Supplementary Note: Sequence changes in a 63-residue minibinder directed at the large ribosomal subunit protein uL10 from Bacillota

The target was the large ribosomal subunit protein uL10 from Bacillota; the sequence used may represent one domain of it.

Target sequence: MISRKEKEQLVNELKEKFTKAESAILTDYRGLDVEKISELRKRLREANVEYKVVKNTLARIAAKESGLDFLEEHLVGPTAIAFSYDDPVAPAKILNKFAKEFKILEVKMGLVEGKLMSPTDINALADLPSREVLIAKALAGMQSPISGFVNVLNGPIRGLVYTLKAIQDKKSA

Starting binder sequence: DMYDFENMSLDELEELKRKHFRQSVQRVKEEIDDEDEKEILYSIALEWNMRIMAEILKKRAEQ

The two are predicted to dock like this:
Amino acid sequence: MISRKEKEQLVNELKEKFTKAESAILTDYRGLDVEKISELRKRLREANVEYKVVKNTLARIAAKESGLDFLEEHLVGPTAIAFSYDDPVAPAKILNKFAKEFKILEVKMGLVEGKLMSPTDINALADLPSREVLIAKALAGMQSPISGFVNVLNGPIRGLVYTLKAIQDKKSA
Amino acid sequence: DMYDFENMSLDELEELKRKHFRQSVQRVKEEIDDEDEKEILYSIALEWNMRIMAEILKKRAEQ
């Protein structure tokens, strides 16, 4: 049993992760044993993605205090969260592949660049080139208008590209 | 389920029981710094240990 002070520290740590993460994908690990969770964590860590098994009561408090109240309905049952602080697409790619291999892991939803994504959206995100590749393609195509490139992408992917472009423009300013 | 318990022999189940919990605990010790996360993962390890023991007892009763 942890103290109120320790509980507050854990909540604050989760709030920091929600605030700093470029993406957070919630998964249901029901039916996985420790060994499989460890294998998944290792794959994600190789891509610089943190995979954390959370207590739902603490995670709900952290989500609410971070203005992410809509997460509460998904913080039920055995929950683990993949946090990416650099490549917002990496967790989607790895989780999608792992779920296909083992069928037990279930993606519940994701928060990518502040946008709520369904499991279907996350599957589509898994097929994207990396963030760096998207930026390089956009820059290479800027001898033609960026709008032409974006128009050939589907809705959730288009939103991600606009977000990445806005970040790029800020860095250049 | 990760394991096909119905198609495992009693010997296979007992071998799994003997090593599974110890291996799981060792993974948690090696990989996890967060005490709260350790508690959850130890609970998962214990749950599987109990599930495997339940399958062993069921198979013994069938014999």

Both the structures and the effects on binding described here were computed with a model, and none was measured.

The first candidate carried the substitution E31F. Glu31 of the binder sat in helix 1 and formed a hydrogen bond to target Ser38. After E31F, the binder was predicted to bind far more loosely, and the working design was kept. The model did not settle on a trustworthy placement for Phe31. A likely reason is that an aromatic ring cannot replace the hydrogen bond to Ser38.

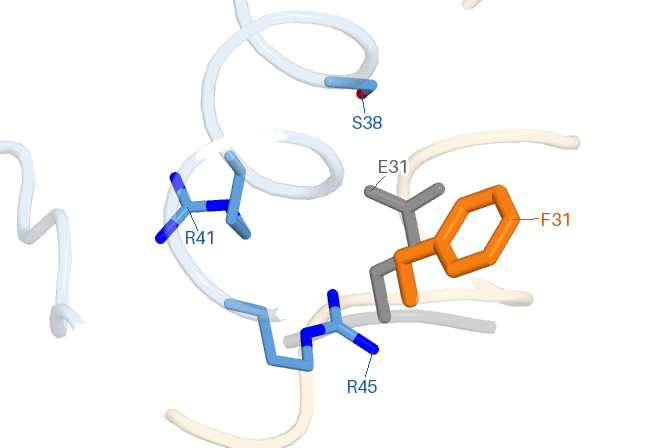
Close-up of E31F with target residues Ser38, Arg41 and Arg45; the old side chain is gray, the new one orange and the target's residues blue. In every panel, a dashed line is a polar contact in that particular model; the text counts only contacts that most of the models share.

The next candidate changed the same helix 1 residue to proline, E31P, again replacing the glutamate that bonded to target Ser38. With E31P, the binder's engagement with the target was expected to be severely impaired, and the substitution was not carried forward. No reliable new contacts could be read from the model. Proline also lacks a polar side chain for Ser38, and it tends to disrupt helices, which may have added to the loss.

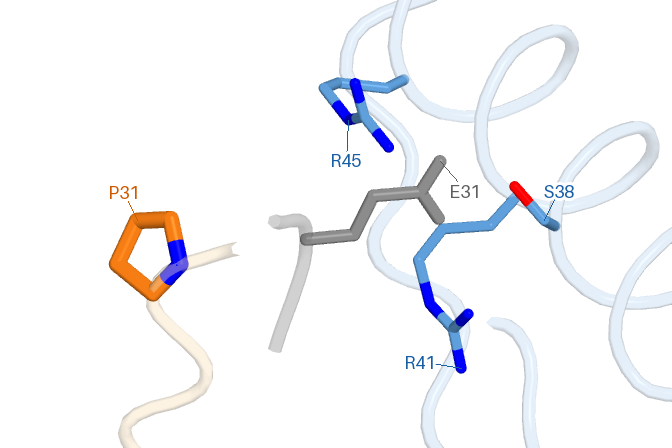
Close-up of E31P, laid onto the earlier design's pose, with target residues Ser38, Arg41 and Arg45.

A triple candidate followed, D34E/E39K/W48K. In the binder's loop, Asp34 formed a salt bridge with target Lys52 and lay near the like-charged Glu13. In helix 2, Glu39 formed a salt bridge with Lys55, while Trp48 packed against Gly31, Leu32 and Asp33 and its side chain hydrogen-bonded to the backbone of Leu32. D34E/E39K/W48K, applied to this binder, was predicted to yield a far looser binder of the target, so the working design stood. The modelled interface was too uncertain to describe new contacts. Lysine at position 39 would probably repel Lys55, although the three effects cannot be separated.

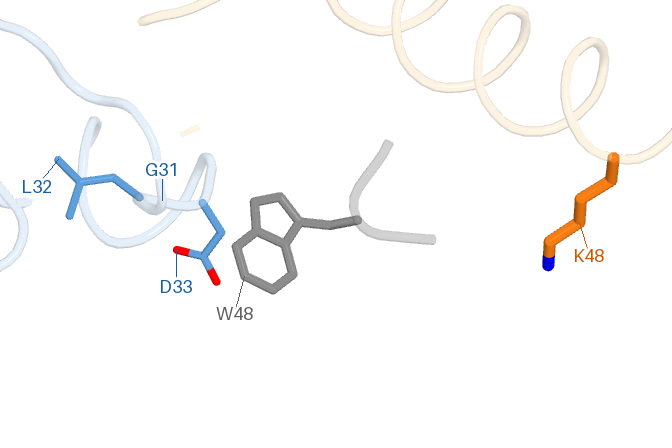
Close-up of W48K, laid onto the earlier design's pose, with target residues Gly31, Leu32 and Asp33.

The candidate I32L altered a binder loop residue that packed against target Arg41. Binding after I32L was predicted to be far worse than that of the working design, which remained unchanged. Leu32 made only marginal contact with Arg41. Elsewhere, binder Leu41 gained contacts with Val34 and Val53, while Ile40 lost its contact with Val54. The weaker packing on Arg41 may have contributed, but so large a loss from so similar a side chain is not fully explained by the contacts.

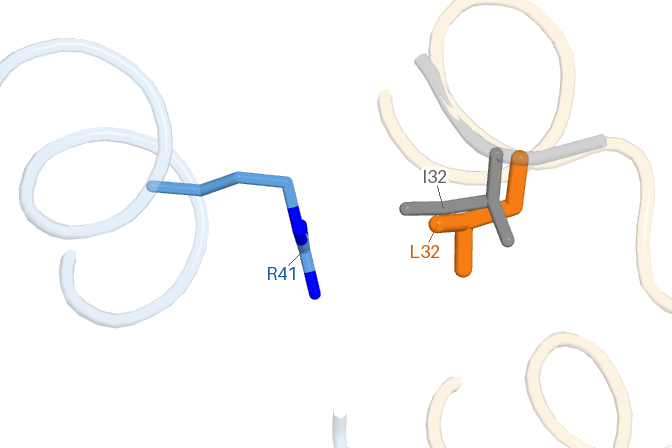
Close-up of I32L with target residue Arg41.

Position 31 in helix 1 was revisited with E31M, again replacing the glutamate hydrogen-bonded to target Ser38. E31M was predicted to weaken binding, and glutamate was retained. Met31 packed against Ser38 and Arg41, so contact was not lost altogether. The likely cost was the exchange of a charged, hydrogen-bonding side chain for a nonpolar one beside polar and positively charged residues.

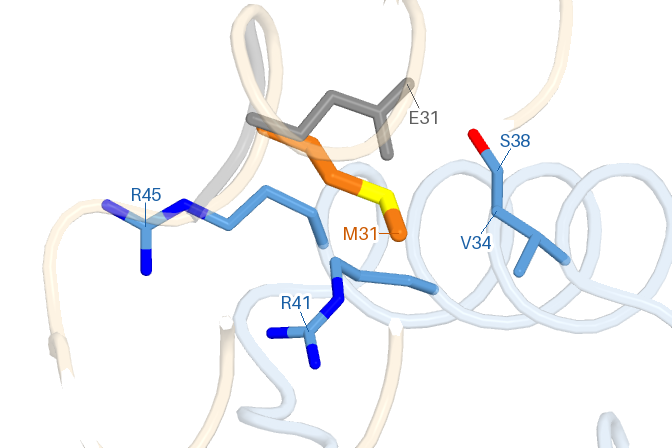
Close-up of E31M with target residues Val34, Ser38, Arg41 and Arg45.

The next candidate combined Y3H/D34I/D36Q. Tyr3, in the N-terminal loop, hydrogen-bonded to target Asp33. Asp34, in the later loop, formed a salt bridge with Lys52, and Asp36, in helix 2, packed on Leu10 and Lys55 and formed a salt bridge with the latter. The Y3H/D34I/D36Q variant's affinity for the target was estimated to be far lower than that of the working design, and none of the three was adopted. The replacements had no dependable modelled contacts. Removing two negative charges that faced target lysines is a plausible cause, though the contribution of each substitution remains unknown.

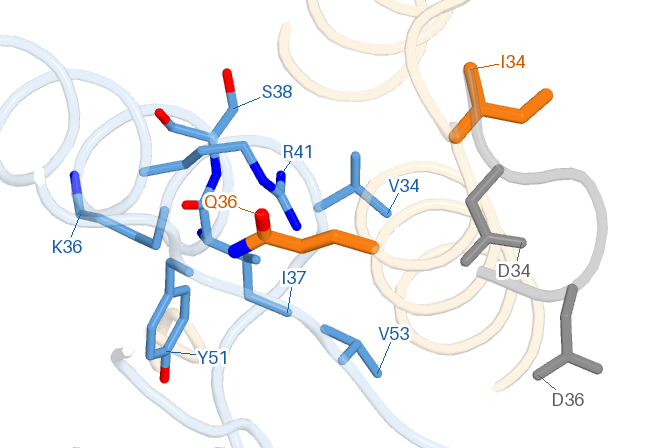
Close-up of D34I and D36Q, laid onto the earlier design's pose, with target residues including Val34, Lys36, Ser38, Arg41 and Tyr51.

M2E/R18E/D36T came next. Met2, in the N-terminal loop, packed against target Gly31, Leu32, Asp33, Lys36 and Ile104. Arg18, in helix 1, had no steady target contact, and Asp36, in helix 2, paired with Lys55. After M2E/R18E/D36T, the binder was predicted to bind more loosely, and the working design was left as it was. Glu2 formed a salt bridge with Lys36 but no longer packed on its nonpolar neighbors, Glu18 remained without steady contact, and Thr36 packed on Lys55 without a charge pair. Tyr3, Glu39 and Trp48 also lost contacts. The new salt bridge probably did not repay the combined losses.

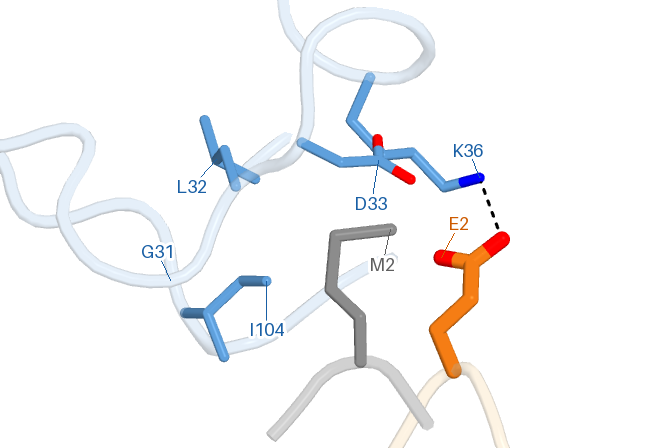
Close-up of M2E with target residues Gly31, Leu32, Asp33, Lys36 and Ile104.

The single substitution L41A shortened a helix 2 side chain that packed against target Ile37. With L41A, the binder's engagement with the target was expected to be severely impaired, and leucine was kept. The model offered no firm contacts for Ala41. The smaller side chain probably left too little nonpolar surface to cover Ile37.

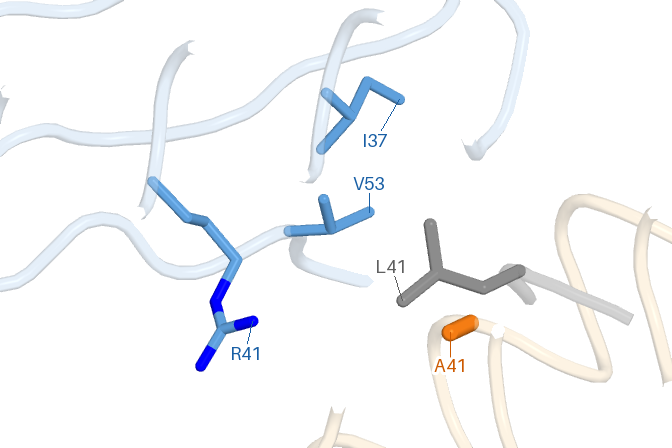
Close-up of L41A with target residues Ile37, Arg41 and Val53.

V28E/A45L paired a change in helix 1 with one in helix 2. Both Val28 and Ala45 had only slight contact with target Val34. V28E/A45L, applied to this binder, was predicted to yield a far looser binder of the target, and neither substitution was carried forward. Where the new side chains would rest was not predicted reliably. Glutamate would place a charge near nonpolar Val34, which is a likely penalty, but the effect of Leu45 was not isolated.

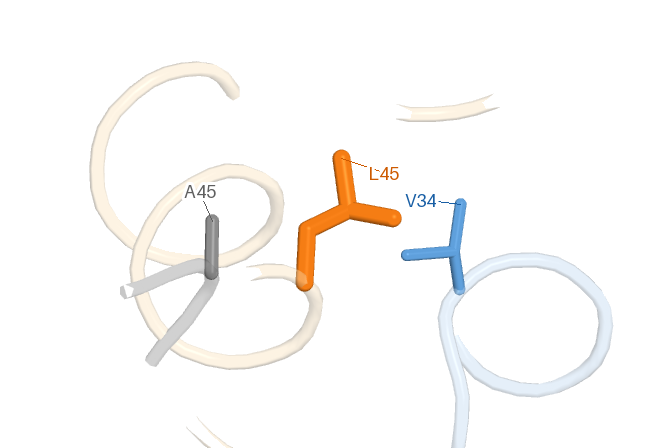
Close-up of A45L with target residue Val34.

R27S/E31N changed two helix 1 residues. Arg27 packed on target Glu35 and formed a salt bridge with it, while Glu31 hydrogen-bonded to Ser38. Binding after R27S/E31N was predicted to be far worse than that of the working design, which was again retained. Ser27 hydrogen-bonded to Ser38, whereas Asn31 came only fleetingly near Ser38 and Arg45. The likely cause was the loss of the charge pair with Glu35 together with the weakened contact at position 31.

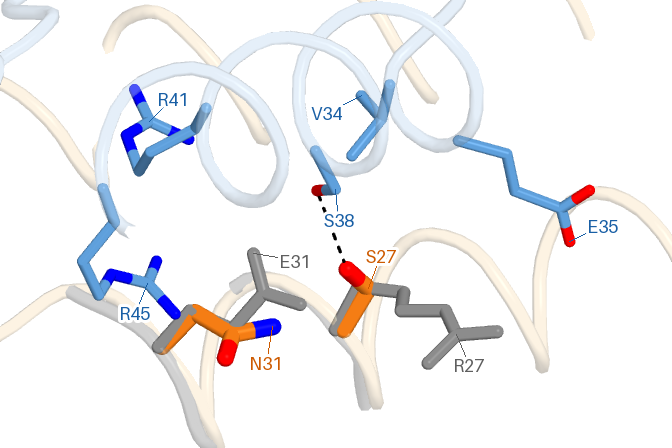
Close-up of R27S and E31N with target residues Val34, Glu35, Ser38, Arg41 and Arg45.

The candidate Q23R concerned a helix 1 residue with no steady target contact. Q23R was predicted to improve binding, and it was carried into the working design. Arg23 packed on target Glu35, while Met2 lost its contact with Gly31. The attraction between opposite charges at Arg23 and Glu35 probably accounts for the gain.

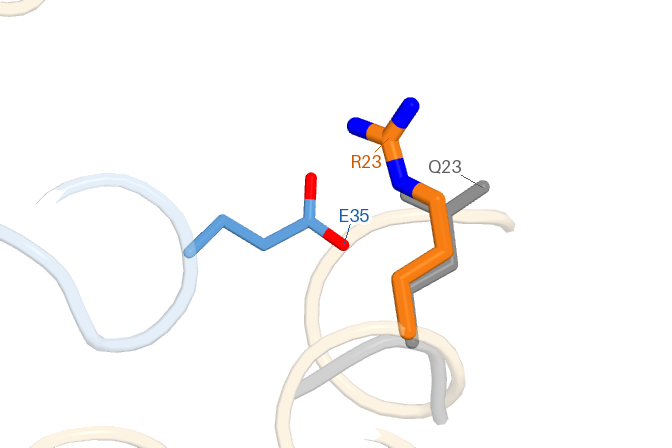
Close-up of Q23R with target residue Glu35.

On this updated design, S24I replaced a helix 1 serine that packed against target Val34. The S24I variant's affinity for the target was estimated to be far lower than that of the working design, so serine was kept. No trusted arrangement emerged for Ile24. Although isoleucine matches valine in polarity, its greater bulk may not have fitted at this position.

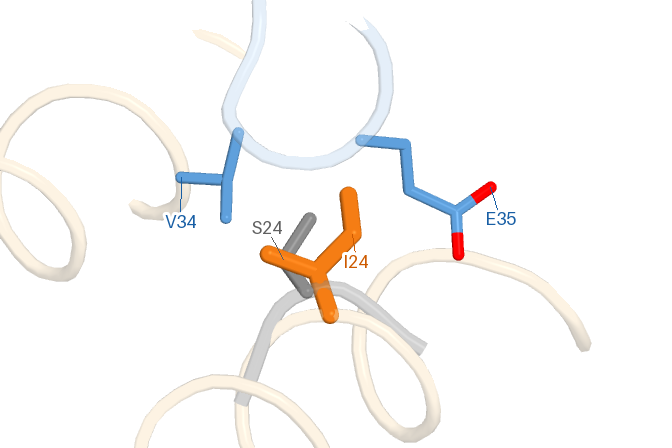
Close-up of S24I, laid onto the earlier design's pose, with target residues Val34 and Glu35.

M2L/V28I joined two nonpolar exchanges. Met2, in the N-terminal loop, packed on target Leu32, Asp33, Lys36 and Ile104, and Val28, in helix 1, touched Val34 only lightly. After M2L/V28I, the binder was predicted to bind more tightly, and both substitutions were adopted. Leu2 kept the same four partners, while Ile28 now packed on Val34. The added nonpolar contact at Val34 is a reasonable explanation, although the two substitutions were not tested separately.

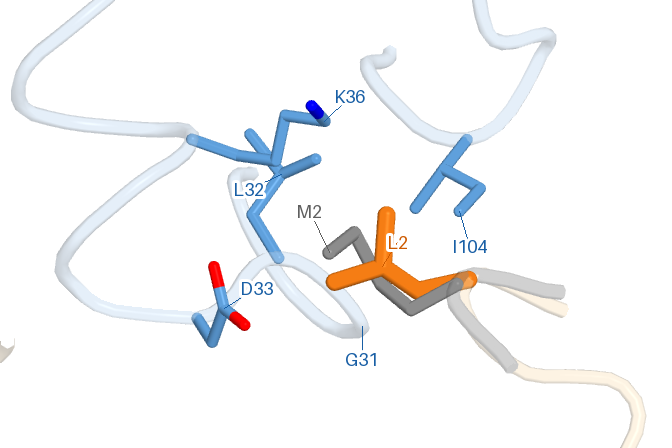
Close-up of M2L with target residues Gly31, Leu32, Asp33, Lys36 and Ile104.

R23Q/E31P/I40A was then applied to the working design. In helix 1, Arg23 packed on target Glu35, and Glu31 hydrogen-bonded to Ser38 and formed a salt bridge with Arg41. In helix 2, Ile40 packed on Val53, Val54 and Lys55. With R23Q/E31P/I40A, the binder's engagement with the target was expected to be severely impaired, and all three were set aside. The model gave no dependable replacement contacts. The loss of charge at positions 23 and 31 and of nonpolar bulk at position 40 could each have contributed.

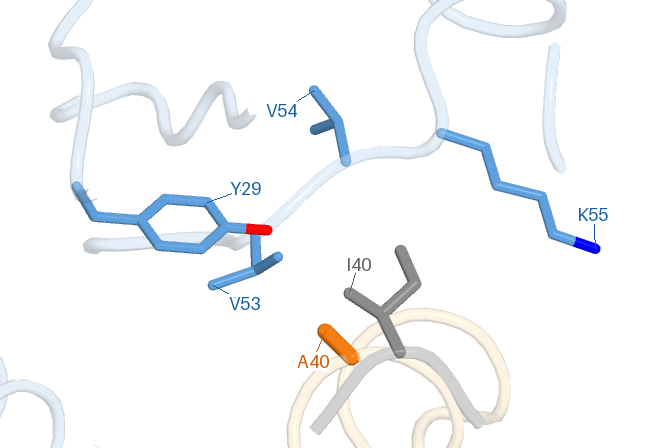
Close-up of I40A, laid onto the earlier design's pose, with target residues Tyr29, Val53, Val54 and Lys55.

R23G/I28L/I44L followed. Arg23 and Ile28, both in helix 1, packed on target Glu35 and Val34 respectively, and Ile44, in helix 2, packed on Tyr29, Asp33 and Val34. R23G/I28L/I44L, applied to this binder, was predicted to yield a far looser binder of the target, and the working design was unchanged. The new side chains could not be placed with confidence. Glycine removed the charged partner of Glu35, but how much the two isoleucine-to-leucine exchanges mattered is unclear.

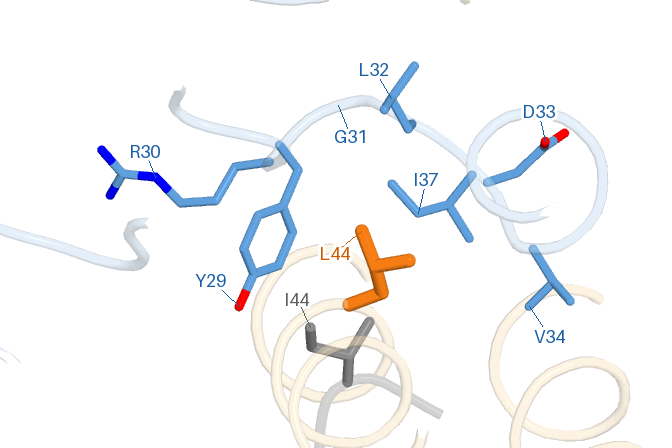
Close-up of I44L with target residues including Tyr29, Leu32, Asp33, Val34 and Ile37.

L2A/E37D shortened two side chains. Leu2, in the N-terminal loop, packed on target Leu32, Asp33, Lys36 and Ile104. Glu37, in helix 2, formed salt bridges with Arg41 and Lys52, packed on Lys52 and Val53, and hydrogen-bonded through its side chain to the backbone of Val53. Binding after L2A/E37D was predicted to be far worse than that of the working design, and neither was retained. The resulting contacts were too uncertain to interpret. Alanine probably covered less of the nonpolar surface near Leu32 and Ile104, but the share due to Asp37 is unknown.

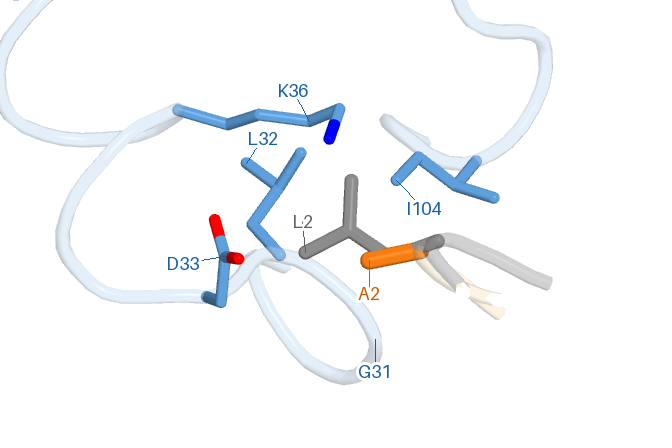
Close-up of L2A with target residues Gly31, Leu32, Asp33, Lys36 and Ile104.

L16F/R27I/E37W combined two helix 1 substitutions with one in helix 2. Leu16 had no steady target contact, Arg27 formed a salt bridge with target Glu35 and packed on Ser38, and Glu37 held the salt bridges to Arg41 and Lys52 and the contacts with Val53 described above. L16F/R27I/E37W was predicted to improve binding, and all three were incorporated. Trp37 packed on Tyr29, Ile37, Arg41, Tyr51, Val53 and Ala80, and its side chain hydrogen-bonded to the backbone of Tyr51. Ile27 packed on Val34 and Glu35, while Phe16 still lacked steady contact. Salt bridges from Glu31 to Arg41 and from Asp34 to Lys52 were lost, and Asp36 gained one with Lys52. The broad aromatic surface of Trp37 probably outweighed the lost charge pairs, though no single substitution can be credited.

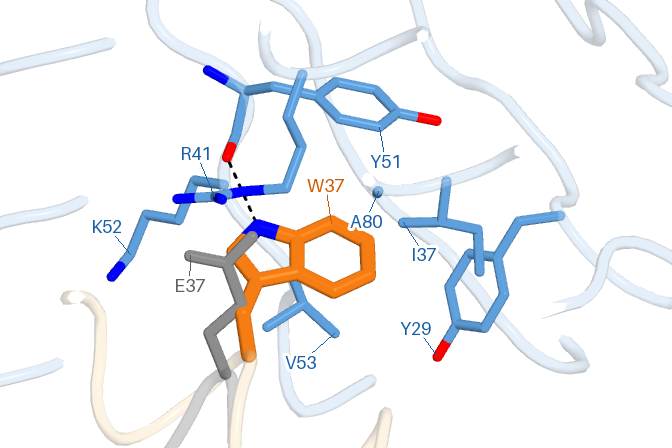
Close-up of E37W, with the old binder laid onto the new pose, and target residues including Tyr29, Ile37, Arg41, Tyr51, Val53 and Ala80.

The best design overall was this last working design, which carried M2L, L16F, Q23R, R27I, V28I and E37W and was predicted to bind far more tightly than the starting binder.

Best binder sequence: DLYDFENMSLDELEEFKRKHFRRSVQIIKEEIDDEDWKEILYSIALEWNMRIMAEILKKRAEQ

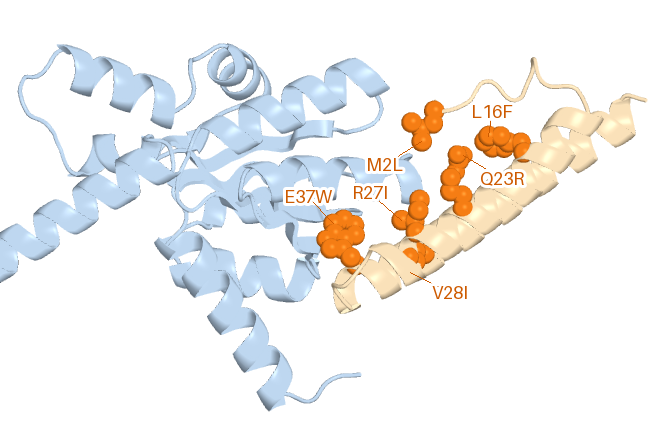
The whole final complex, with the target pale blue, the binder pale orange and the side chains that differ from the start shown as orange spheres.

Taken together, the predictions favor a binder that covers the nonpolar parts of this uL10 surface and matches the charges around them. Leucine at position 2 suits the area around Leu32, Lys36 and Ile104; glutamate and alanine fared worse there, though always alongside other changes. Isoleucine at positions 27 and 28 packs on Val34, and tryptophan at 37 spans Tyr29 to Ala80, but these gains came in combinations. The evidence is firmer where substitutions were tested alone: arginine at 23 suits Glu35, serine is preferred to isoleucine at 24, isoleucine to leucine at 32, and leucine to alanine at 41. At position 31, glutamate is favored beside Ser38, since phenylalanine, proline and methionine each weakened predicted binding. Acidic residues at 34, 36 and 39 fit a lysine-bearing surface, and Tyr3, Ile40, Ile44 and Trp48 appear worth keeping, although their replacements were tested only in groups. The predictions advise against placing positive charge near Lys55, trimming nonpolar side chains that cover the target, or assuming that similar residues are interchangeable.